Client: The target is toxin CcdB from Caulobacteraceae: MIRQYDVFNNPGASTRAKVPYVVVLQSHLFEALPTVVIAPLMRLEQSARASKVLVEVEFAGEGLVVNAAFLSHIEHRELGRSRGSLAAYEDDIRRAIDRLFTGF

The starting nanobody, numbered sequentially, is: QVQLQESGGGLVQAGGSLRLSCAASGTDVSTNYMGWYRQAPGKQREWVAGIDTDGIITYADFVKGRFTISRDNAKNTVFLQMNSLKPEDTAVYYCNRRDESPDDEDDPWGKGTQVTVSS

Predicted complex (target, then binder):
Amino acid sequence: MIRQYDVFNNPGASTRAKVPYVVVLQSHLFEALPTVVIAPLMRLEQSARASKVLVEVEFAGEGLVVNAAFLSHIEHRELGRSRGSLAAYEDDIRRAIDRLFTGF
Amino acid sequence: QVQLQESGGGLVQAGGSLRLSCAASGTDVSTNYMGWYRQAPGKQREWVAGIDTDGIITYADFVKGRFTISRDNAKNTVFLQMNSLKPEDTAVYYCNRRDESPDDEDDPWGKGTQVTVSS
């Protein structure tokens, strides 16, 4: 079962070196949908560090950035095994998403 | 049990070179995405370079052109040749594999090898 804030290896081979993981942002209450909304966990040099829609995190012992401005979707079956969770960053991620959509 | 051991660090003057080694046991470096990372005091660990199972190499923007990652499958070892070193390259350097684990547990980080670049 996929949970909100679960982290998976990036299934996209062409971007995997710079985007090692993706994080699920969609609530599990919508698991009947065929796809799930995700955001990338990007390596630090790719991020605009001053952006309000970027969330610096530590995951698997590496400093990464959740880029809430680069939302996408993927079919549930394309995600592998969960590598862990960013639920501890829920408030920061929610604020970044709110800023993206509201400007505040 | 997978073990990765970093070595080859040291003190070097700016403009100098060092060659880091990552000796692996319990896994083959040729069947994993192998990466070099570094952590300076007070900073998060950051990715430096990687080599995938097909031999495709990528570098972080800050080190491209100065560092070269390579592997020797017969020695089961990954290398990082670091040239034109700068004081900002001072950090503990680690190797780790980043492909999907057969279980849910990530490999632990090793002790790393200290690189110190004096001006």

Consultant: Every structure and binding verdict here is predicted, not measured.

Client: Label the binder variant Y59L, R98Q, D103N as gain, loss or neutral for binding.

Consultant: A large predicted loss. In CDR3, Q98 trades an approach to like-charged target R43 for contacts with target R16 and P20. But the pose shifts, and backbone hydrogen bonds from binder positions 59 (CDR2) and 102 to target K18 and R81 disappear.

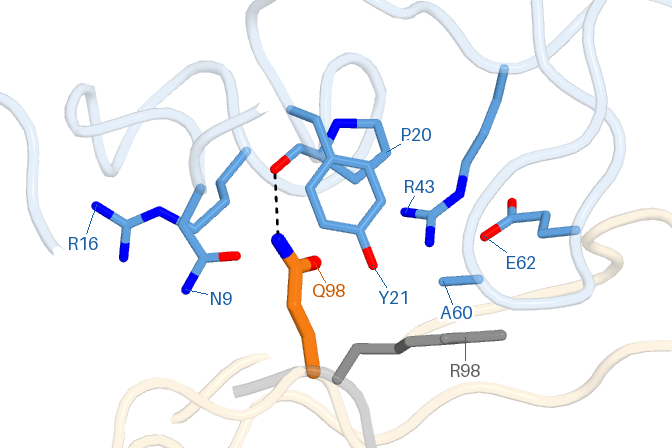
R98Q near target R16, P20 and R43, with the old side chain gray, the new orange and target residues blue. Only one of the repeated predictions is pictured each time, with dashes for its possible hydrogen bonds; the text counts only contacts that most of the models share.

Client: Tell me if N32D, D99N and D103R compromise binding.

Consultant: No, predicted binding is about the same. Binder position 32, in CDR1, makes no lasting contact, while 99 and 103 in CDR3 only graze the target, which may explain the tolerance. The parent sequence stays.

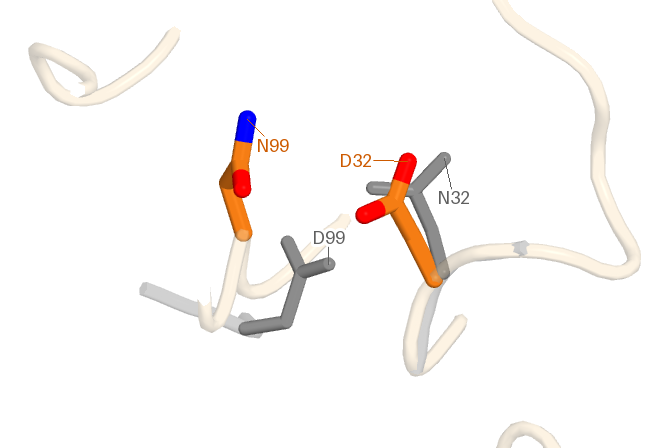
D99N and N32D, with no target residue close enough to draw.

Client: What are G55D, R98S and D103F likely to do to binding?

Consultant: Likely diminish it greatly. In the parent sequence, CDR2's G55 has no steady partner, R98 lies near target R43 and D103 brushes target R81. The variant cannot be placed reliably, so its contacts are unknown.

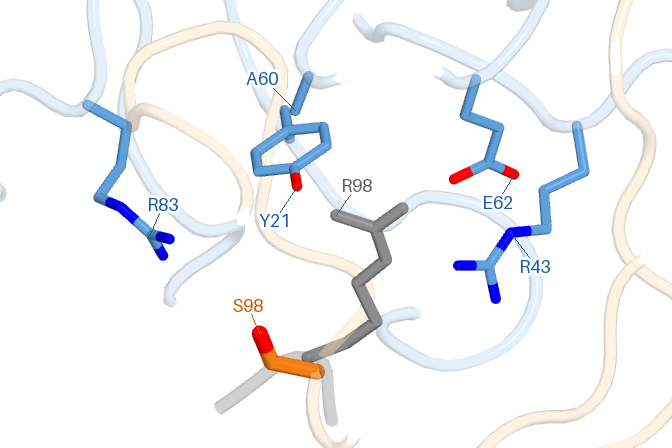
R98S laid onto the parent's pose, near target Y21, R43 and E62.

Client: Is the effect of Y59P, E100R and D106G on affinity positive, negative or null?

Consultant: Strongly negative in the prediction, with no dependable pose. Proline could disturb binder Y59's backbone bond to target K18, and glycine cannot keep the salt bridge from CDR3's D106 to target R83.

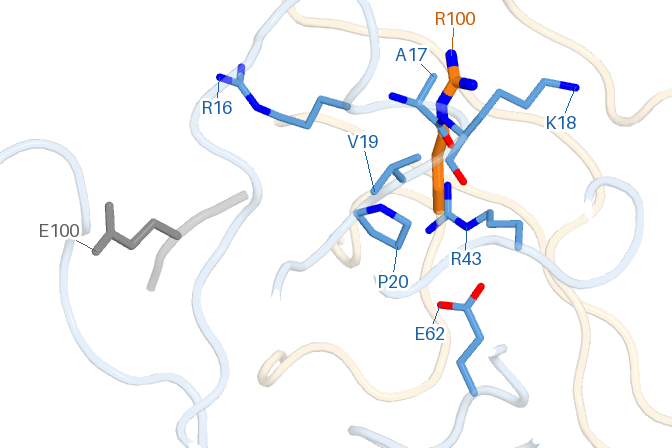
E100R laid onto the parent's pose, near target R16, K18 and R43.

Client: Before I put I57K, E100D and E105D on the order sheet, do they hurt binding?

Consultant: Yes, predicted binding suffers. Binder positions 57 in CDR2 and 105 in CDR3 lack steady contacts before and after, and 100 merely moves its light touch from target N9 to R83. The contacts don't explain the drop.

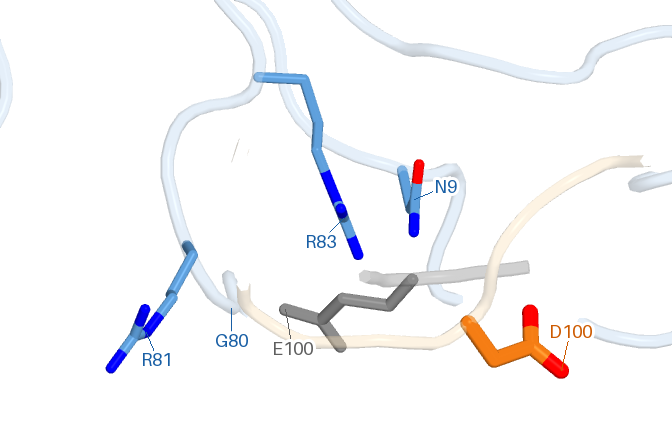
E100D near target N9, R81 and R83.

Client: Compared with the parent sequence, does the Y33M, D99E, D103L design have improved binding?

Consultant: No, predicted binding declines sharply. The original residues, Y33 in CDR1 and two CDR3 aspartates, only skim target R43, R83 and R81. Without a trustworthy new pose, the cause is unclear.

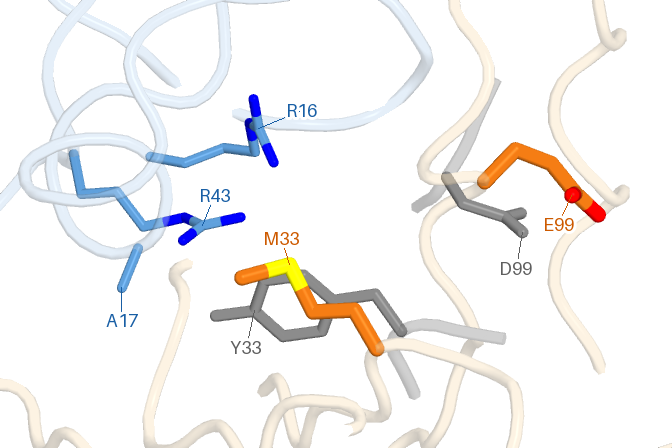
Y33M and D99E near target R16, A17 and R43.

Client: Is Y59R with R98G a gain, a loss or neutral?

Consultant: A large predicted loss, with no settled pose. Arginine puts positive charge at a binder position bonded to target K18, and glycine may loosen CDR3. Either could contribute.

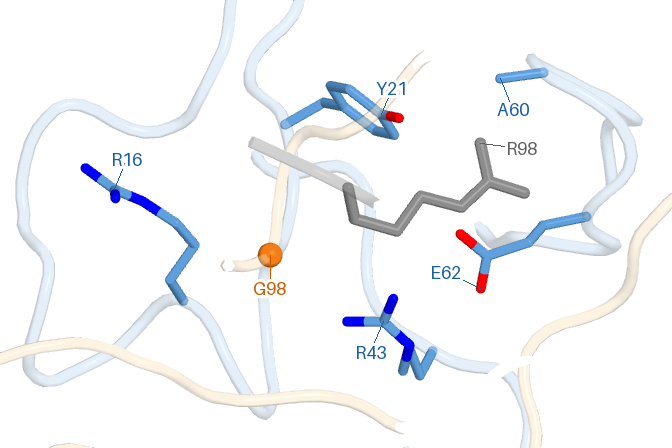
R98G near target Y21, R43 and E62.

Client: Tell me if E100W, S101I and D106Q compromise binding.

Consultant: Yes, modelled binding is badly compromised. Bulky hydrophobic groups replace CDR3 residues that brush target N9 and R83, and glutamine removes the charge that pairs with R83. Where the new side chains land is uncertain.

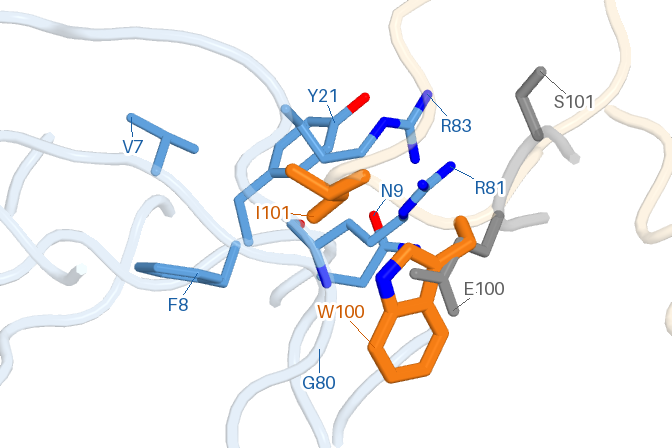
E100W and S101I laid onto the parent's pose, near target N9, Y21 and R83.

Client: What are T58A and R98Y likely to do to binding?

Consultant: Likely diminish it. Binder Y98 leaves target R43 to lie against N9, R16, P20 and Y21, hydrogen bonding to N9 and the P20 backbone. In CDR2, however, A58 loses most of threonine's packing against target A17, which may outweigh those additions.

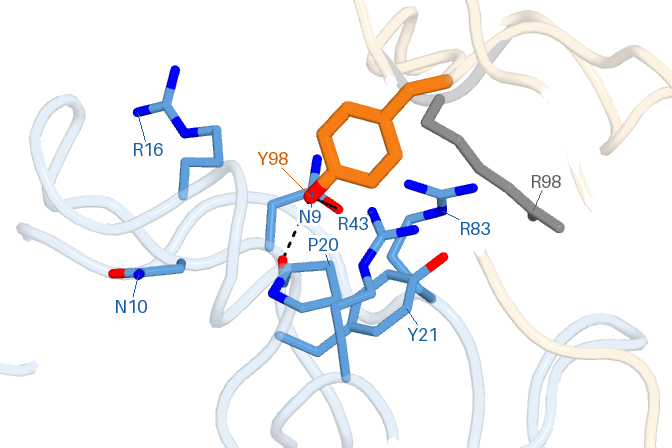
R98Y near target N9, R16, P20 and Y21.

Client: Is the effect of D99Y and E100Q on affinity positive, negative or null?

Consultant: Predicted to be strongly negative, with no reliable pose. Both binder acids only graze the target, at R83 and N9. Losing negative charge near target arginines may matter, but direct contacts don't explain it.

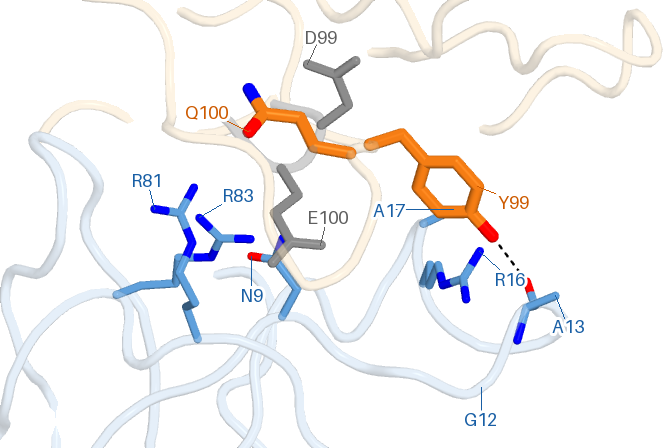
E100Q and D99Y near target N9, R81 and R83.

Client: Before I order T58P, Y59I and D103Q, do they hurt binding?

Consultant: Yes, computed binding suffers severely, and the binder's placement is uncertain. Its T58 and Y59 normally hold target A17 and K18, and proline next to a branched isoleucine may distort that stretch of CDR2.

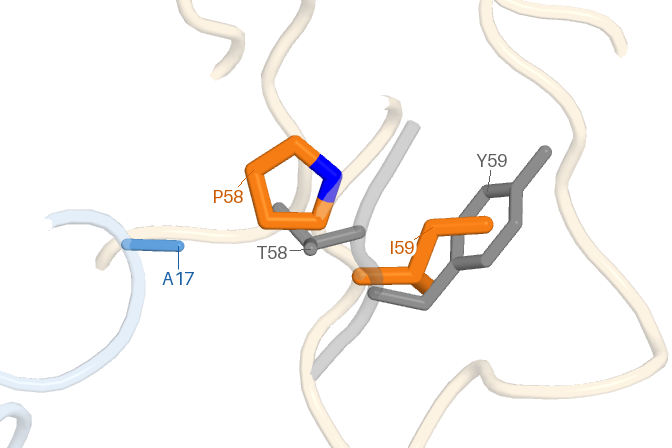
T58P and Y59I near target A17.

Client: Does T58F with D104L improve binding over the parent sequence?

Consultant: No, predicted binding falls steeply. Binder F58 rests against target A17 as threonine does, and CDR3's L104 brushes target R81 as aspartate does. Such similar contacts leave the loss unexplained.

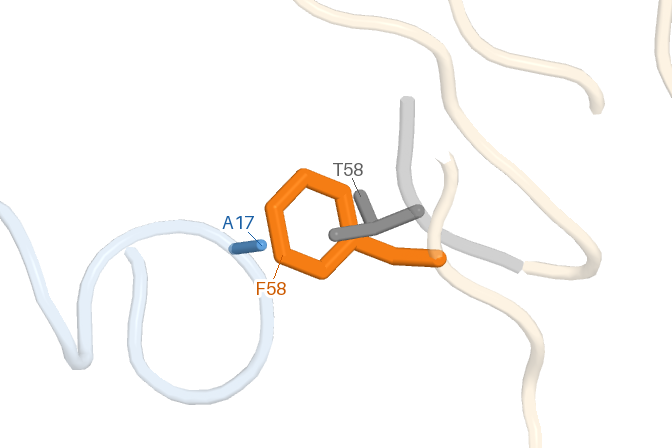
T58F beside target A17.

Client: Label the R98D, P102E, D103S design as gain, loss or neutral.

Consultant: A large predicted loss. These CDR3 mutations reverse the charge near target R43 and alter the segment whose backbone bonds to target R81. Aspartate might seem a natural partner for R43, but no credible pose emerges.

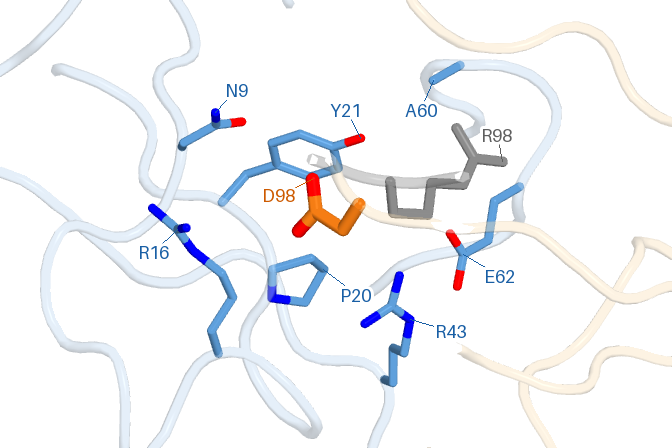
R98D near target Y21, R43 and E62.

Client: Tell me if Y33F, T58R and D99A compromise binding.

Consultant: Yes, heavily, by prediction, and the pose is unresolved. Binder Y33 and D99 make only glancing contacts, whereas T58 sits against target A17, where a long, charged arginine may fit poorly.

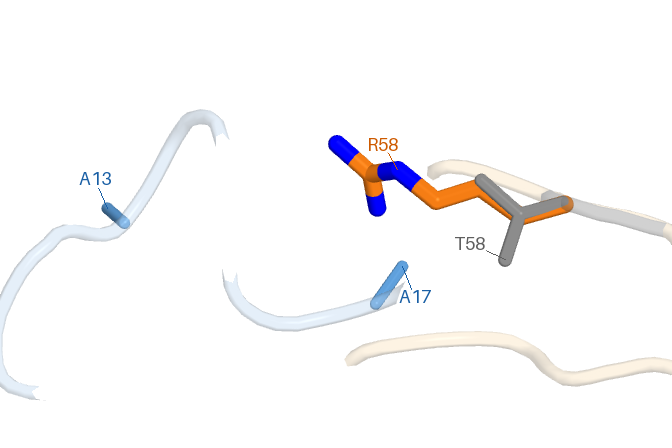
T58R laid onto the parent's pose, near target A13 and A17.

Client: What are Y59R, E100D and D103S likely to do to binding?

Consultant: Likely diminish it greatly. Binder D100 gains a hydrogen bond to target N9, but binder positions 59 and 102 lose their backbone bonds to target K18 and R81. Those anchors plausibly matter more.

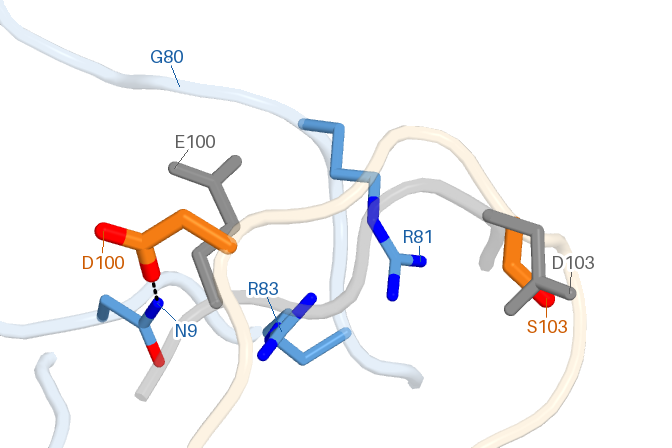
E100D and D103S near target N9, R81 and R83.

Client: Is the effect of D99K, S101H and D104N on affinity positive, negative or null?

Consultant: Strongly negative as modelled, with no convincing pose. The original CDR3 residues skim target R81 and R83, so a more positive loop may suit those arginines less. The starting design remains the parent sequence.

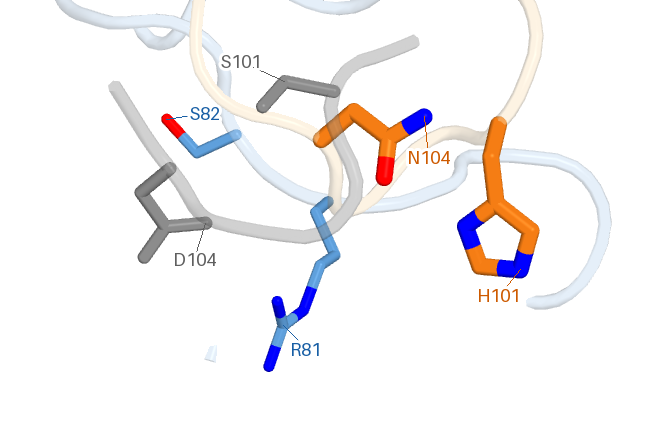
D104N and S101H laid onto the parent's pose, near target R81 and S82.

Client: Before I put P102E and D103S on the order sheet, do they hurt binding?

Consultant: No, they are predicted to help, and this becomes the parent sequence. Binder E102 keeps the backbone bond to target R81 and adds a hydrogen bond to target N9, while S103 turns a light touch on R81 into a backbone bond. The same pair fares far worse alongside R98D, which singles out that mutation as harmful here.

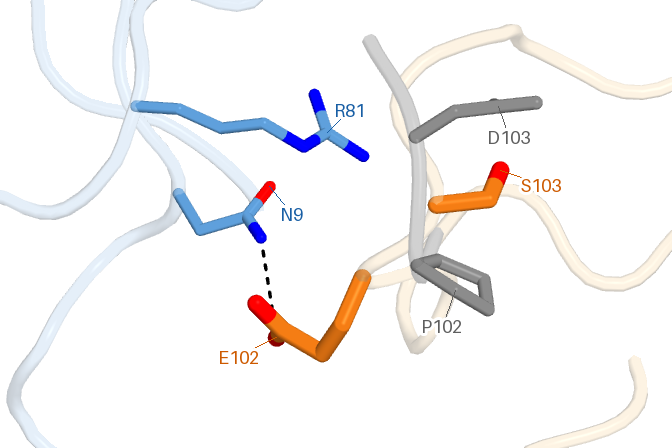
P102E and D103S near target N9 and R81, with the old binder laid onto the new pose.

Client: Against this parent sequence, does the D99S, S103D, D106Y design have improved binding?

Consultant: Yes, predicted binding improves, and all three mutations carry forward. Binder Y106 gives up the salt bridge to target R83 but hydrogen bonds to target N9 and nestles against Y21, A60 and R83. Binder S99 stays out of steady contact, the restored D103 only grazes target R81, and binder E105 gains a salt bridge to that arginine. The ring's broad packing may drive the gain, though no design isolates it.

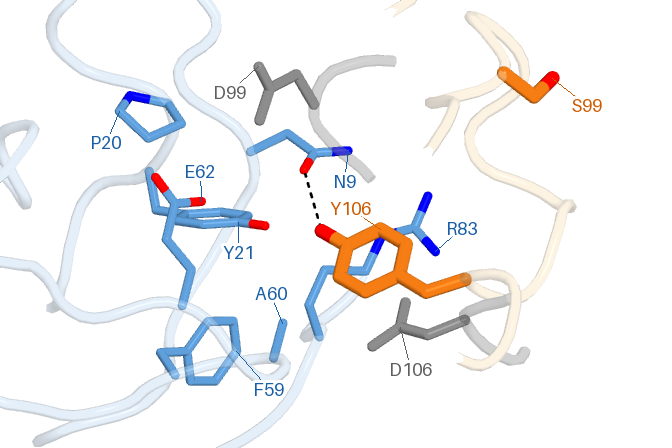
D106Y and D99S near target N9, Y21, A60 and R83.

Client: Label R98D with Y106D as gain, loss or neutral.

Consultant: A large predicted loss. Binder R98 hydrogen bonds to target Y21 in the parent sequence, whereas D98 finds no steady partner. Binder D106 recovers its salt bridge to target R83 at the cost of the tyrosine's contacts, and binder E105 loses its bridge to target R81. A new bond from framework Y37 to target R43 apparently cannot compensate.

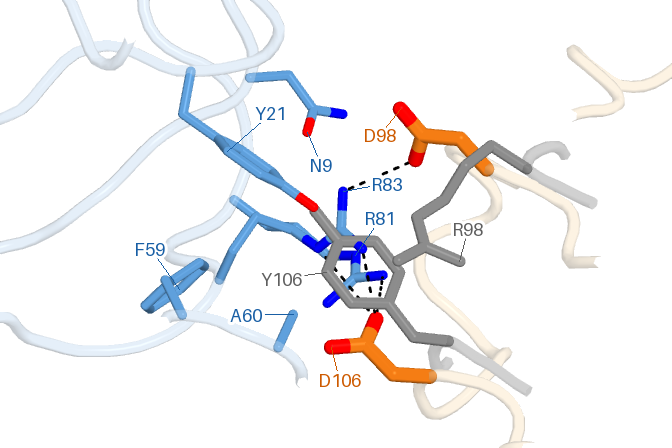
Y106D and R98D near target N9, Y21, A60 and R83.

Client: Which design is best overall?

Consultant: The one carrying D99S, P102E and D106Y, predicted to bind far better than the start and with a confidently modelled interface: QVQLQESGGGLVQAGGSLRLSCAASGTDVSTNYMGWYRQAPGKQREWVAGIDTDGIITYADFVKGRFTISRDNAKNTVFLQMNSLKPEDTAVYYCNRRSESEDDEYDPWGKGTQVTVSS

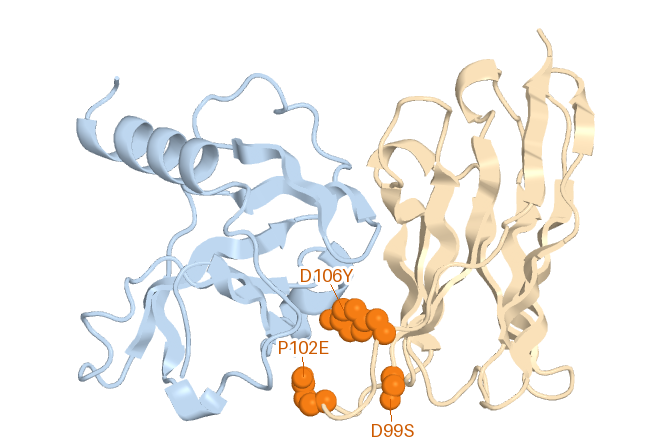
The final complex, with the target pale blue, the binder pale orange and side chains that differ from the start as orange spheres.

Client: What does this target want from a binder?

Consultant: The predictions favor an acidic CDR3 with an aromatic anchor. Binder E102 and E105 form salt bridges with target R83 and R81, respectively, while Y106 covers target Y21 and A60 and joins E102 in bonding to target N9. They also favor keeping binder R98, which bonds to target Y21, and CDR2's T58 and Y59 against target A17 and K18.

The unmutated framework carries the rest. Its aromatic Y37, W47 and W109 lie against target E62, K18, R43 and G61, its Q44 and R45 meet target G63, and its acidic D61 pairs with target K18.

The predictions disfavor aspartate at binder position 98 most clearly. Every design replacing 58, 59, 98 or 100 loses ground, though always with other mutations present. Nor should one contact decide a choice: removing an apparent charge clash need not help, and a salt bridge can be worth trading for broader packing.